# Designing an antibody Fv against bS6 from *Tropheryma whipplei*: a walk through the mutants

The target is the small ribosomal subunit protein bS6 from *Tropheryma whipplei*: MLGSPLREYELLVSLGSEFEPEAESRVRSLFTPVEPEGVTVKHLDVLGIRKFAYEIKGRNDGVCVVVRFLANAGSIAEIGRQMRLTEDVIRTKLLRVGRK

The binder is an antibody Fv, numbered sequentially along each chain, with H: and L: marking its residues and no prefix marking the target's: VH: QVQLQESGPGLVAPSQSLSITCTVSGFSRNGFVINWVRQPPGKGLEWLGMIFADGELEYNSALKSRLSISKDNSKSQVFLKMNSLHTDDTARYYCARISPIGDNYWGQGTTLTVSS VL: DIVLTQSPASLSASVGETVTITCRASGNVLLYLAWYQQKQGKSPQLLVYSASKLKDGVPSRFSGSGSGTQYSLKINSLQPEDFGSYYCQHLYGSPLTFGGGTKLEIK

In silico complex, binder last:
Amino acid sequence: MLGSPLREYELLVSLGSEFEPEAESRVRSLFTPVEPEGVTVKHLDVLGIRKFAYEIKGRNDGVCVVVRFLANAGSIAEIGRQMRLTEDVIRTKLLRVGRK
Amino acid sequence: QVQLQESGPGLVAPSQSLSITCTVSGFSRNGFVINWVRQPPGKGLEWLGMIFADGELEYNSALKSRLSISKDNSKSQVFLKMNSLHTDDTARYYCARISPIGDNYWGQGTTLTVSS
Amino acid sequence: DIVLTQSPASLSASVGETVTITCRASGNVLLYLAWYQQKQGKSPQLLVYSASKLKDGVPSRFSGSGSGTQYSLKINSLQPEDFGSYYCQHLYGSPLTFGGGTKLEIK
Repeated sequence: MLGSPLREYELLVSLGSEFEPEAESRVRSLFTPVEPEGVTVKHLDVLGIRKFAYEIKGRNDGVCVVVRFLANAGSIAEIGRQMRLTEDVIRTKLLRVGRK
Repeated sequence: QVQLQESGPGLVAPSQSLSITCTVSGFSRNGFVINWVRQPPGKGLEWLGMIFADGELEYNSALKSRLSISKDNSKSQVFLKMNSLHTDDTARYYCARISPIGDNYWGQGTTLTVSS
Repeated sequence: DIVLTQSPASLSASVGETVTITCRASGNVLLYLAWYQQKQGKSPQLLVYSASKLKDGVPSRFSGSGSGTQYSLKINSLQPEDFGSYYCQHLYGSPLTFGGGTKLEIK
């Protein structure tokens, strides 16, 4: 974890629609524990409920949140693991900002 | 609104097996994530293992050979099974949601006594 | 496995005093550190998560701090209801582990 370079990423998170009132705070809280590694949320936008192209975990929709943030590779892996510890998250998609 | 309740046999003889049930209510439709924790009388808390919403498992490495966690989503239940019991396994057993974002819920716990 | 070492193992203090309980981790757990209070005969209750965030409903006389391998729980102006045991616990990686506990007795 320590010493890895910080890069900018975009994370798309879909939560169960019942969590819409708390969507921003729930997603933001996943980033707090890795702040000592330099992780910084730059932008967080709650897009609202969106339909999926196919059923995922028994669901046809979810509340979608987009996060732009700085992180190292280790922190990304740990945020991913922590999302699996919460039942809120239906799916995620991670993109590195820029060339990728 | 999330509620967890443990039920178990209370008393079991050494070398036999334990099965404890955690009944879960108020969880989201995504499934549920459950941890098992025990506490011997007068002693501290010991994490036993967990089951993720997708059914993947993690166990306390020292106890892994004796533990089995499973669930039945249709009944909203999670099961802890432990084989080859010793008197040292006497403890209160809890099921709990343990979350990095403060979304924690604990059952009341059920006492297991391992004695002849 | 990351080992959490709490100190002191027990302490006695008077109502109105300020006490500090420490938790040392054998490896870096960042801010993935929680504090629990357990009263005799009851389930553990979360006080602090993310090292310093108070659970809703927890009195402001409780505060958590630290990062890396050193963490503290501070209780200002002790009240009679603060009697009990306190545990730290980390959520960084697997397995999850608890500290050995601190028994707080009010004199």

Every structure, contact and binding outcome here is computed from modelled complexes of target and binder; none is measured.

## 1. H:N30T/H:D54E

Following H:N30T/H:D54E, the target is predicted to be bound better than by the template, which at this point is the starting design. H:30 sits in CDR-H1. The asparagine there only grazes R59 and I90, while the threonine settles against E87. H:54 is in CDR-H2, where aspartate already forms a salt bridge with R84, and the longer glutamate keeps it. Around them, H:I101 gains contact with T86, while H:F27 lets go of E87. My inference is that the acid at H:54 suits the basic R84 in either length, but the two changes arrive together and can't be ranked. Both go into the template.

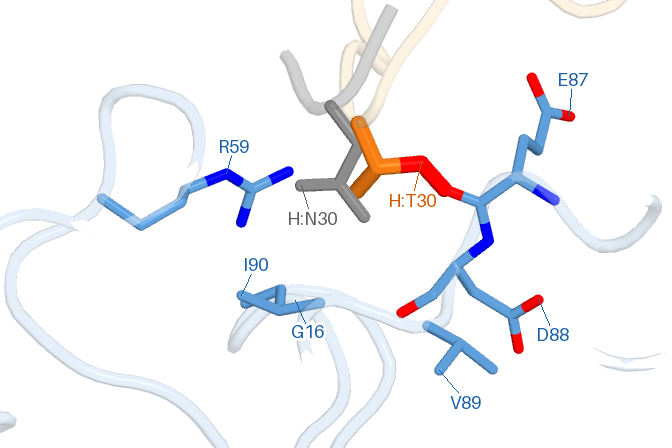
Close-up of H:N30T near target residues R59, E87 and I90, with the old side chain gray, the new one orange and the target blue. These views use one predicted model apiece and draw its polar contacts as dashes; the text counts only contacts that most of the models share.

## 2. H:F52W/L:L91M/L:G93D

Checked H:F52W/L:L91M/L:G93D in silico; it looks like a severe binder downgrade. In the template, H:F52 in CDR-H2 lies against R84 and L85. Over in CDR-L3, L:L91 and L:G93 hold the target through their own backbones, the first reaching Q82, the second E78 and R81. For the mutant, the model doesn't place the new side chains reliably, so we have no new contacts to read. Perhaps tryptophan is simply too large for the space phenylalanine fills, but with three changes at once that stays a guess. The template is unchanged.

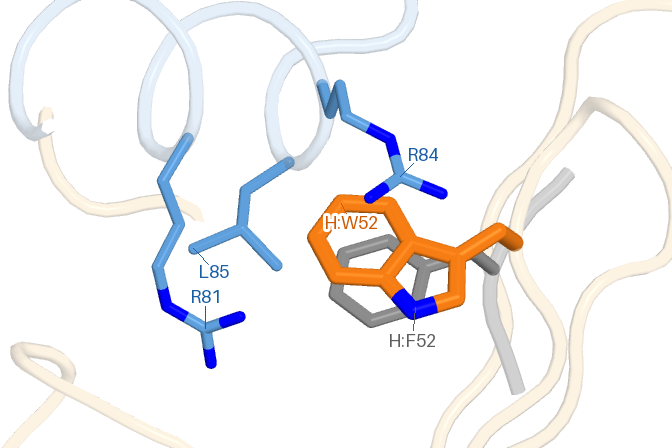
Close-up of H:F52W with target residues R81, R84 and L85.

## 3. L:L30R/L:Y32V/L:L91F

L:L30R/L:Y32V/L:L91F appears strongly detrimental to predicted binding. Two of these positions are in CDR-L1. L:L30 rests on V34 and E37, and L:Y32 touches P33, V34, E78 and Q82, a lot of target for one side chain. L:L91, in CDR-L3, contributes a backbone hydrogen bond to Q82. Again the mutant's side chains can't be placed with confidence. A reasonable inference is that valine, small and without a ring, can't cover what the tyrosine covers, though the other two changes may share the blame. We keep the template.

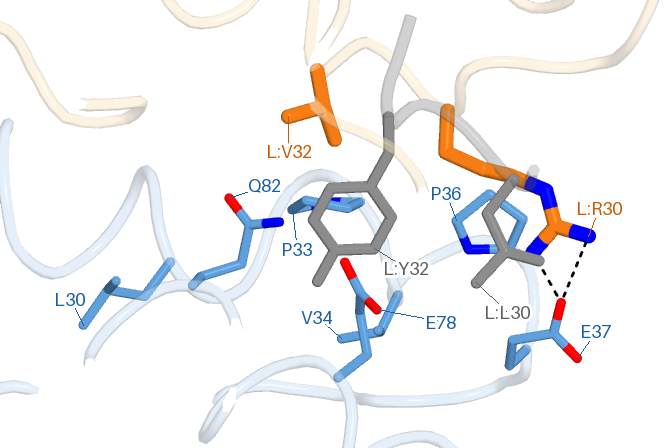
Close-up of L:Y32V and L:L30R with target residues P33, V34, E37, E78 and Q82.

## 4. H:S99K/L:Y32F

Here H:S99K/L:Y32F is examined. Binding to the target is predicted to be diminished by it. The phenylalanine at L:32 touches the same four residues as the tyrosine: P33, V34, E78 and Q82. H:99 is in CDR-H3, where the serine hardly meets L85. The lysine reaches T86 and forms a salt bridge with D88, which sounds like a gain. But nearby, H:I101 loses R26 and T86, and H:D103 loses its salt bridge with R26. I'd infer that the bulkier, charged lysine disturbs its own loop, without ruling out a cost from the missing tyrosine hydroxyl. The template stands.

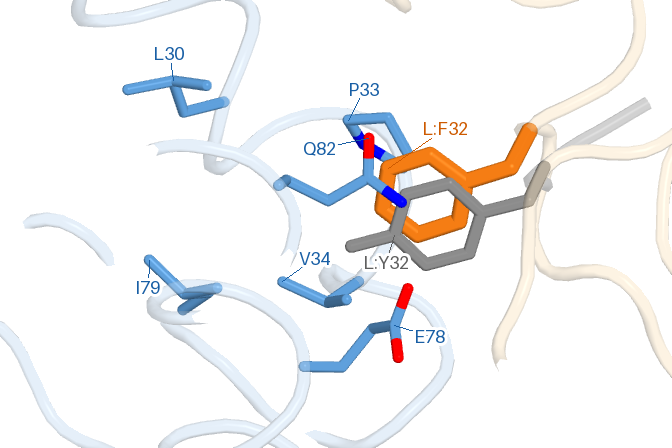
Close-up of L:Y32F with target residues P33, V34, E78 and Q82.

## 5. H:T30P/H:S99R/L:L91I

Following H:T30P/H:S99R/L:L91I, the target is predicted to be bound far worse than by the template. Proline at H:30 loses the threonine's contact with E87. Arginine at H:99 finds T86 and a salt bridge with D88, but also lies close to R26, another positive charge. Isoleucine at L:91 still offers a backbone hydrogen bond, now to R81 instead of Q82. Elsewhere, H:E54 loses its salt bridge with R84, and H:I101 comes away from R26 and L30. Repulsion between H:R99 and R26 may contribute, but nothing here isolates it. The mutant is dropped.

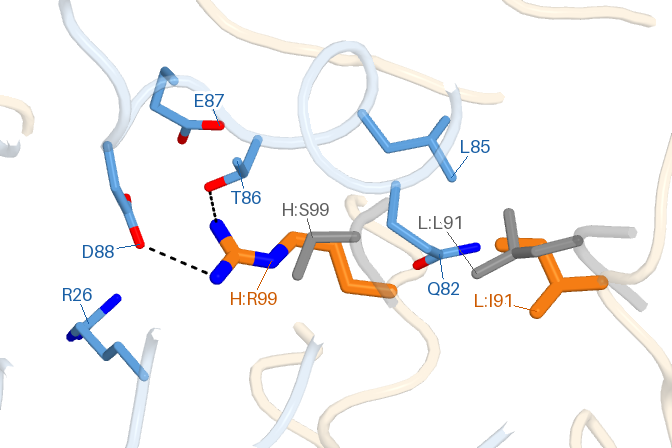
Close-up of H:S99R and L:L91I with target residues R26, Q82, T86 and D88.

## 6. L:S50N

Checked L:S50N in silico; it looks like a binder upgrade. This is a single change, so the predicted gain belongs to it. L:50 is in CDR-L2, and the template's serine only brushes T32 and P33. The asparagine side chain makes a hydrogen bond to the backbone of S29 and rests on P33. Further off, H:R97 picks up a salt bridge with D88 and H:F32 touches E87, while H:I101 gives up T86. The likely reason is reach: asparagine is polar like serine, but longer. It joins the template.

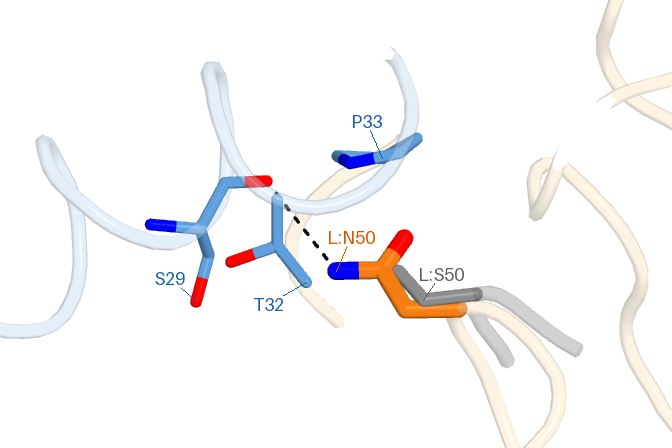
Close-up of L:S50N with target residues S29, T32 and P33.

## 7. H:S99R/L:L30N

H:S99R/L:L30N appears strongly detrimental to predicted binding. Arginine at H:99 again forms a salt bridge with D88, but H:R97 loses its own bridge to that same residue. H:D103 also loses R26, and H:P100 swaps Q82 for T86. In CDR-L1, leucine at L:30 covers V34 and E37; asparagine hydrogen-bonds to E37 and touches P33, but leaves V34. One inference is that a polar side chain is a poorer partner for V34 than leucine is. The pair can't tell us which change costs more, and the template carries on.

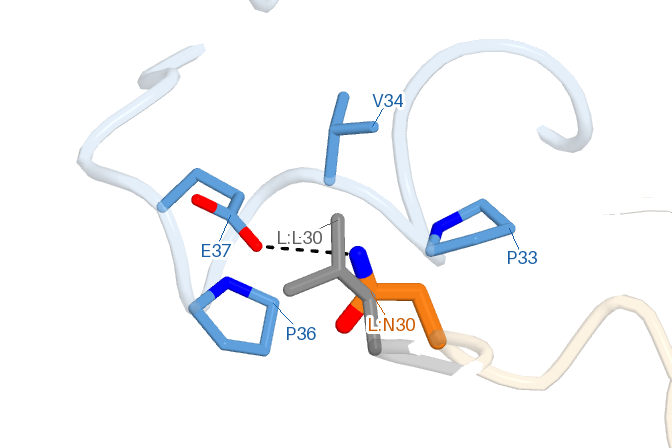
Close-up of L:L30N with target residues P33, V34 and E37.

## 8. L:Y32E

Here L:Y32E is examined. Binding to the target is predicted to be greatly diminished by it. This time L:32 is changed alone, so the loss is its own. In the template, the tyrosine lies across P33, V34, E78 and Q82. The glutamate has no reliable modelled position, so its contacts can't be described. Still, the chemistry suggests a reason: an acid replaces an aromatic ring at a site that includes the acidic E78. The tyrosine stays in the template.

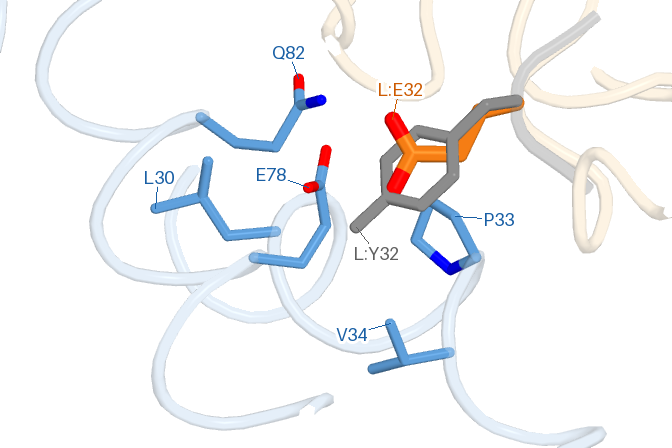
Close-up of L:Y32E, laid onto the earlier design's pose, with target residues P33, V34, E78 and Q82.

## 9. H:E54V/H:I101V

Following H:E54V/H:I101V, the target is predicted to be bound far worse than by the template. At H:54, glutamate has its salt bridge with R84, and valine has no lasting contact with the target at all. At H:101 in CDR-H3, the change is gentler: isoleucine touches R26, S29 and L30, and the slightly smaller valine keeps S29 and L30. H:R97 also loses its packing against E87, while H:P100 gains T86. The lost charge pairing with R84 is the plainest candidate, though the two changes aren't separated. The template is kept.

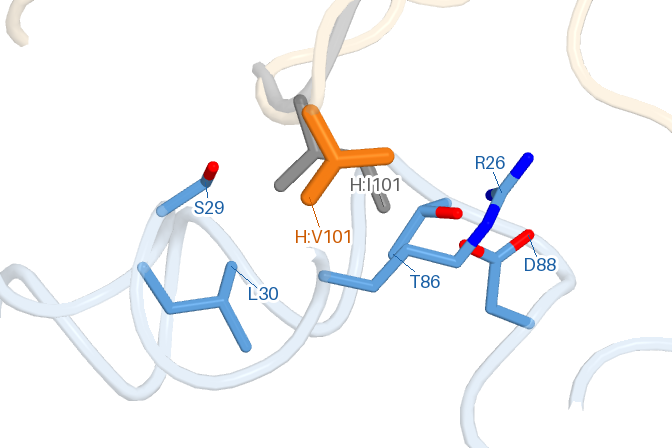
Close-up of H:I101V with target residues R26, S29 and L30.

## 10. H:S99T/L:L91I/L:G93E

Checked H:S99T/L:L91I/L:G93E in silico; it looks like a wash. Threonine at H:99 rests on T86. Isoleucine at L:91 keeps the backbone hydrogen bonds to R81 and Q82 and adds side-chain contact with Q82 and L85. At L:93, glutamate ends up near R81 but without the glycine's backbone hydrogen bond to it. On the heavy chain, H:R29 gains salt bridges with E87 and D88, while H:E58 loses its bridge to R81 and H:I101 leaves S29. Gains and losses plausibly cancel. The mutant isn't carried forward.

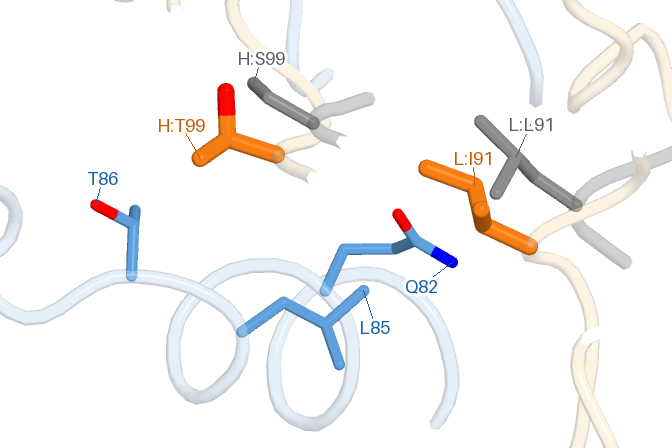
Close-up of L:L91I and H:S99T with target residues Q82, L85 and T86.

## 11. H:S28K/H:G31P/L:Y49R

H:S28K/H:G31P/L:Y49R appears inconsequential for predicted binding. Lysine at H:28, in CDR-H1, has no steady contact. Proline at H:31 leans on K57, where the glycine only skims E87. L:49 is a framework position beside S29, and arginine there comes near R26, like charge facing like. H:V33, H:S99 and H:P100 all gain contact with T86, but H:E58 loses R81 and L:L30 loses V34. As before, small gains and losses may balance. We stay with the template.

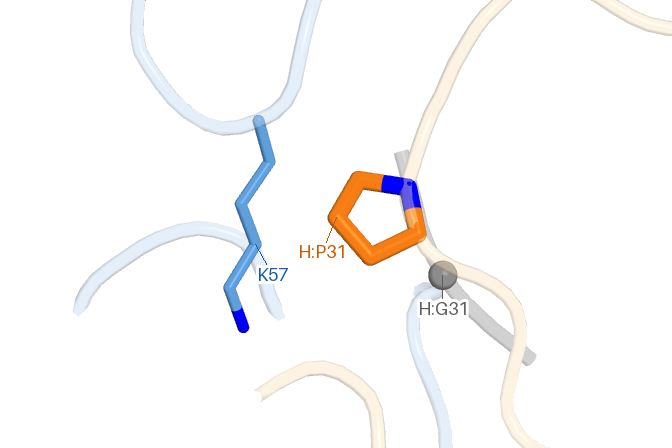
Close-up of H:G31P with target residue K57.

## 12. L:V29I/L:L91I/L:G93E

Here L:V29I/L:L91I/L:G93E is examined. Binding to the target is predicted to be enhanced by it. L:29 is in CDR-L1 and touches nothing on the target, as valine or as isoleucine. L:I91 again keeps its backbone hydrogen bonds to R81 and Q82 and covers Q82 and L85, and L:E93 again sits near R81 without the glycine's bond. Now H:P100 also reaches L30 and T86, and H:V33 reaches T86, although H:E58 loses R81. Fuller nonpolar packing may be the reason. Yet L:L91I/L:G93E with H:S99T is level with the template of its day, so the contacts don't say what tips the balance. All three changes enter the template.

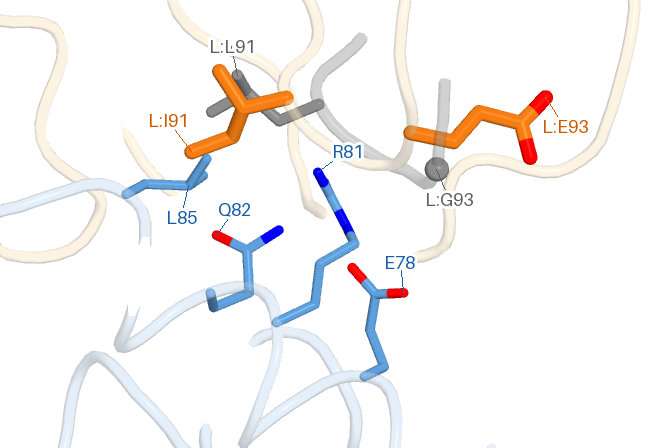
Close-up of L:L91I and L:G93E with target residues E78, R81, Q82 and L85.

## 13. H:T30Y/H:D103S

Following H:T30Y/H:D103S, the target is predicted to be bound worse than by the template. Locally, this is surprising. Tyrosine at H:30 lies on K57 and G58, which the threonine only grazes. At H:103, aspartate touches F19 but sits close to the like-charged D88; serine keeps F19 and hydrogen-bonds to D88. The losses are elsewhere: H:P100 leaves L85, L:L30 leaves V34, and L:L31 loses its backbone pairing with P33. Those may outweigh the local gains, but the contacts don't show how the changes cause them. The template holds.

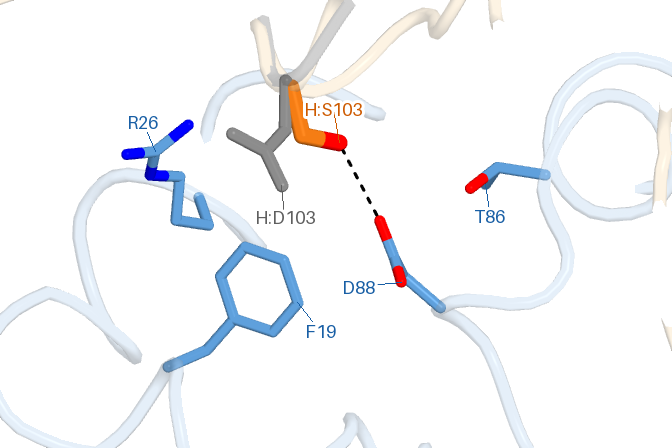
Close-up of H:D103S with target residues F19, R26, T86 and D88.

## 14. H:S99Q/L:Y92T

Checked H:S99Q/L:Y92T in silico; it looks like a severe binder downgrade. Glutamine at H:99 touches T86, and its side chain hydrogen-bonds to the backbone of E87. At L:92 in CDR-L3, tyrosine rests on E78 and bonds to R81 through its backbone; threonine keeps only the backbone bond. Meanwhile H:V33 loses L85 and T86, and H:P100 loses L30. Threonine is smaller and has no ring, so the lost cover over E78 is a fair inference, with H:S99Q a possible partner in the damage. The template remains.

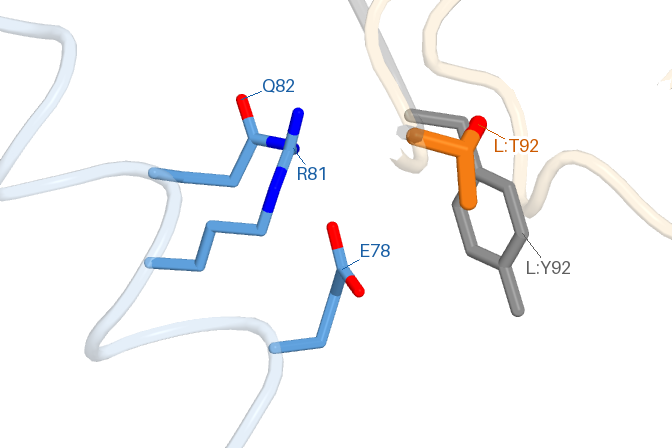
Close-up of L:Y92T with target residues E78, R81 and Q82.

## 15. H:F27I

H:F27I appears inconsequential for predicted binding. H:27 is in CDR-H1, and in the current template its phenylalanine has no steady contact with the target. Neither does the isoleucine. With nothing gained or lost at the interface, a level result is what we'd expect. The template is left as it is.

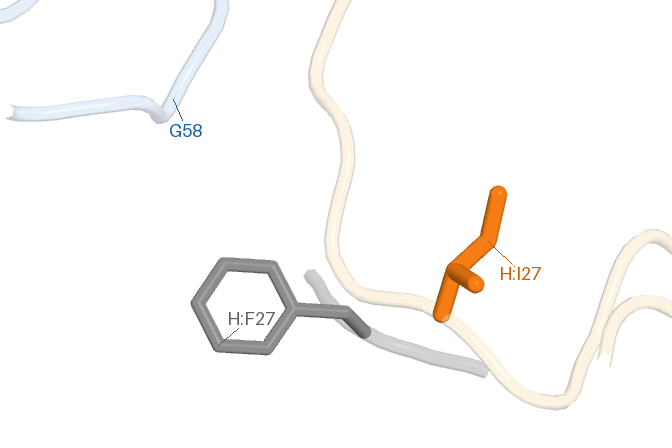
Close-up of H:F27I with target residue G58.

## The final design

The overall best is the template after L:V29I/L:L91I/L:G93E, which also carries H:N30T, H:D54E and L:S50N. It is predicted to bind far better than the starting design.

Final design: VH: QVQLQESGPGLVAPSQSLSITCTVSGFSRTGFVINWVRQPPGKGLEWLGMIFAEGELEYNSALKSRLSISKDNSKSQVFLKMNSLHTDDTARYYCARISPIGDNYWGQGTTLTVSS VL: DIVLTQSPASLSASVGETVTITCRASGNILLYLAWYQQKQGKSPQLLVYNASKLKDGVPSRFSGSGSGTQYSLKINSLQPEDFGSYYCQHIYESPLTFGGGTKLEIK

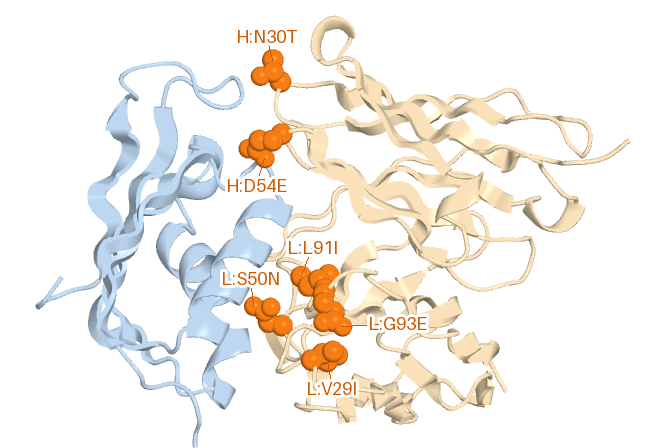
The whole final complex, target pale blue and binder pale orange, with the side chains that differ from the start as orange spheres.

## What this target wants from a binder

On the light chain, the predictions favor an aromatic residue at L:32 to cover P33, V34, E78 and Q82. Tyrosine is the best seen; glutamate alone is very costly. L:30 seems to want a nonpolar side chain against V34, and L:92 an aromatic one against E78, though both lessons come from combined changes. L:50 wants a polar side chain long enough to reach the backbone of S29, and asparagine does this by itself. At L:91, isoleucine fits well in the best design.

On the heavy chain, H:V33, H:M50, H:F52 and H:P100 form a nonpolar patch around L85. Acids in CDR-H2 suit the basic R84: keep one at H:54, even though the final model shows H:E56 making that bridge. H:R29 and H:R97 answer the acidic E87 and D88.

What to avoid? Large or charged side chains at H:99: lysine, arginine and glutamine all appear in losing mutants, while threonine appears in a level one, always alongside other changes. Be wary, too, of placing positive charge near R26. And don't trust a new contact on its own, because several mutants gain a salt bridge or hydrogen bond and are still predicted to bind worse.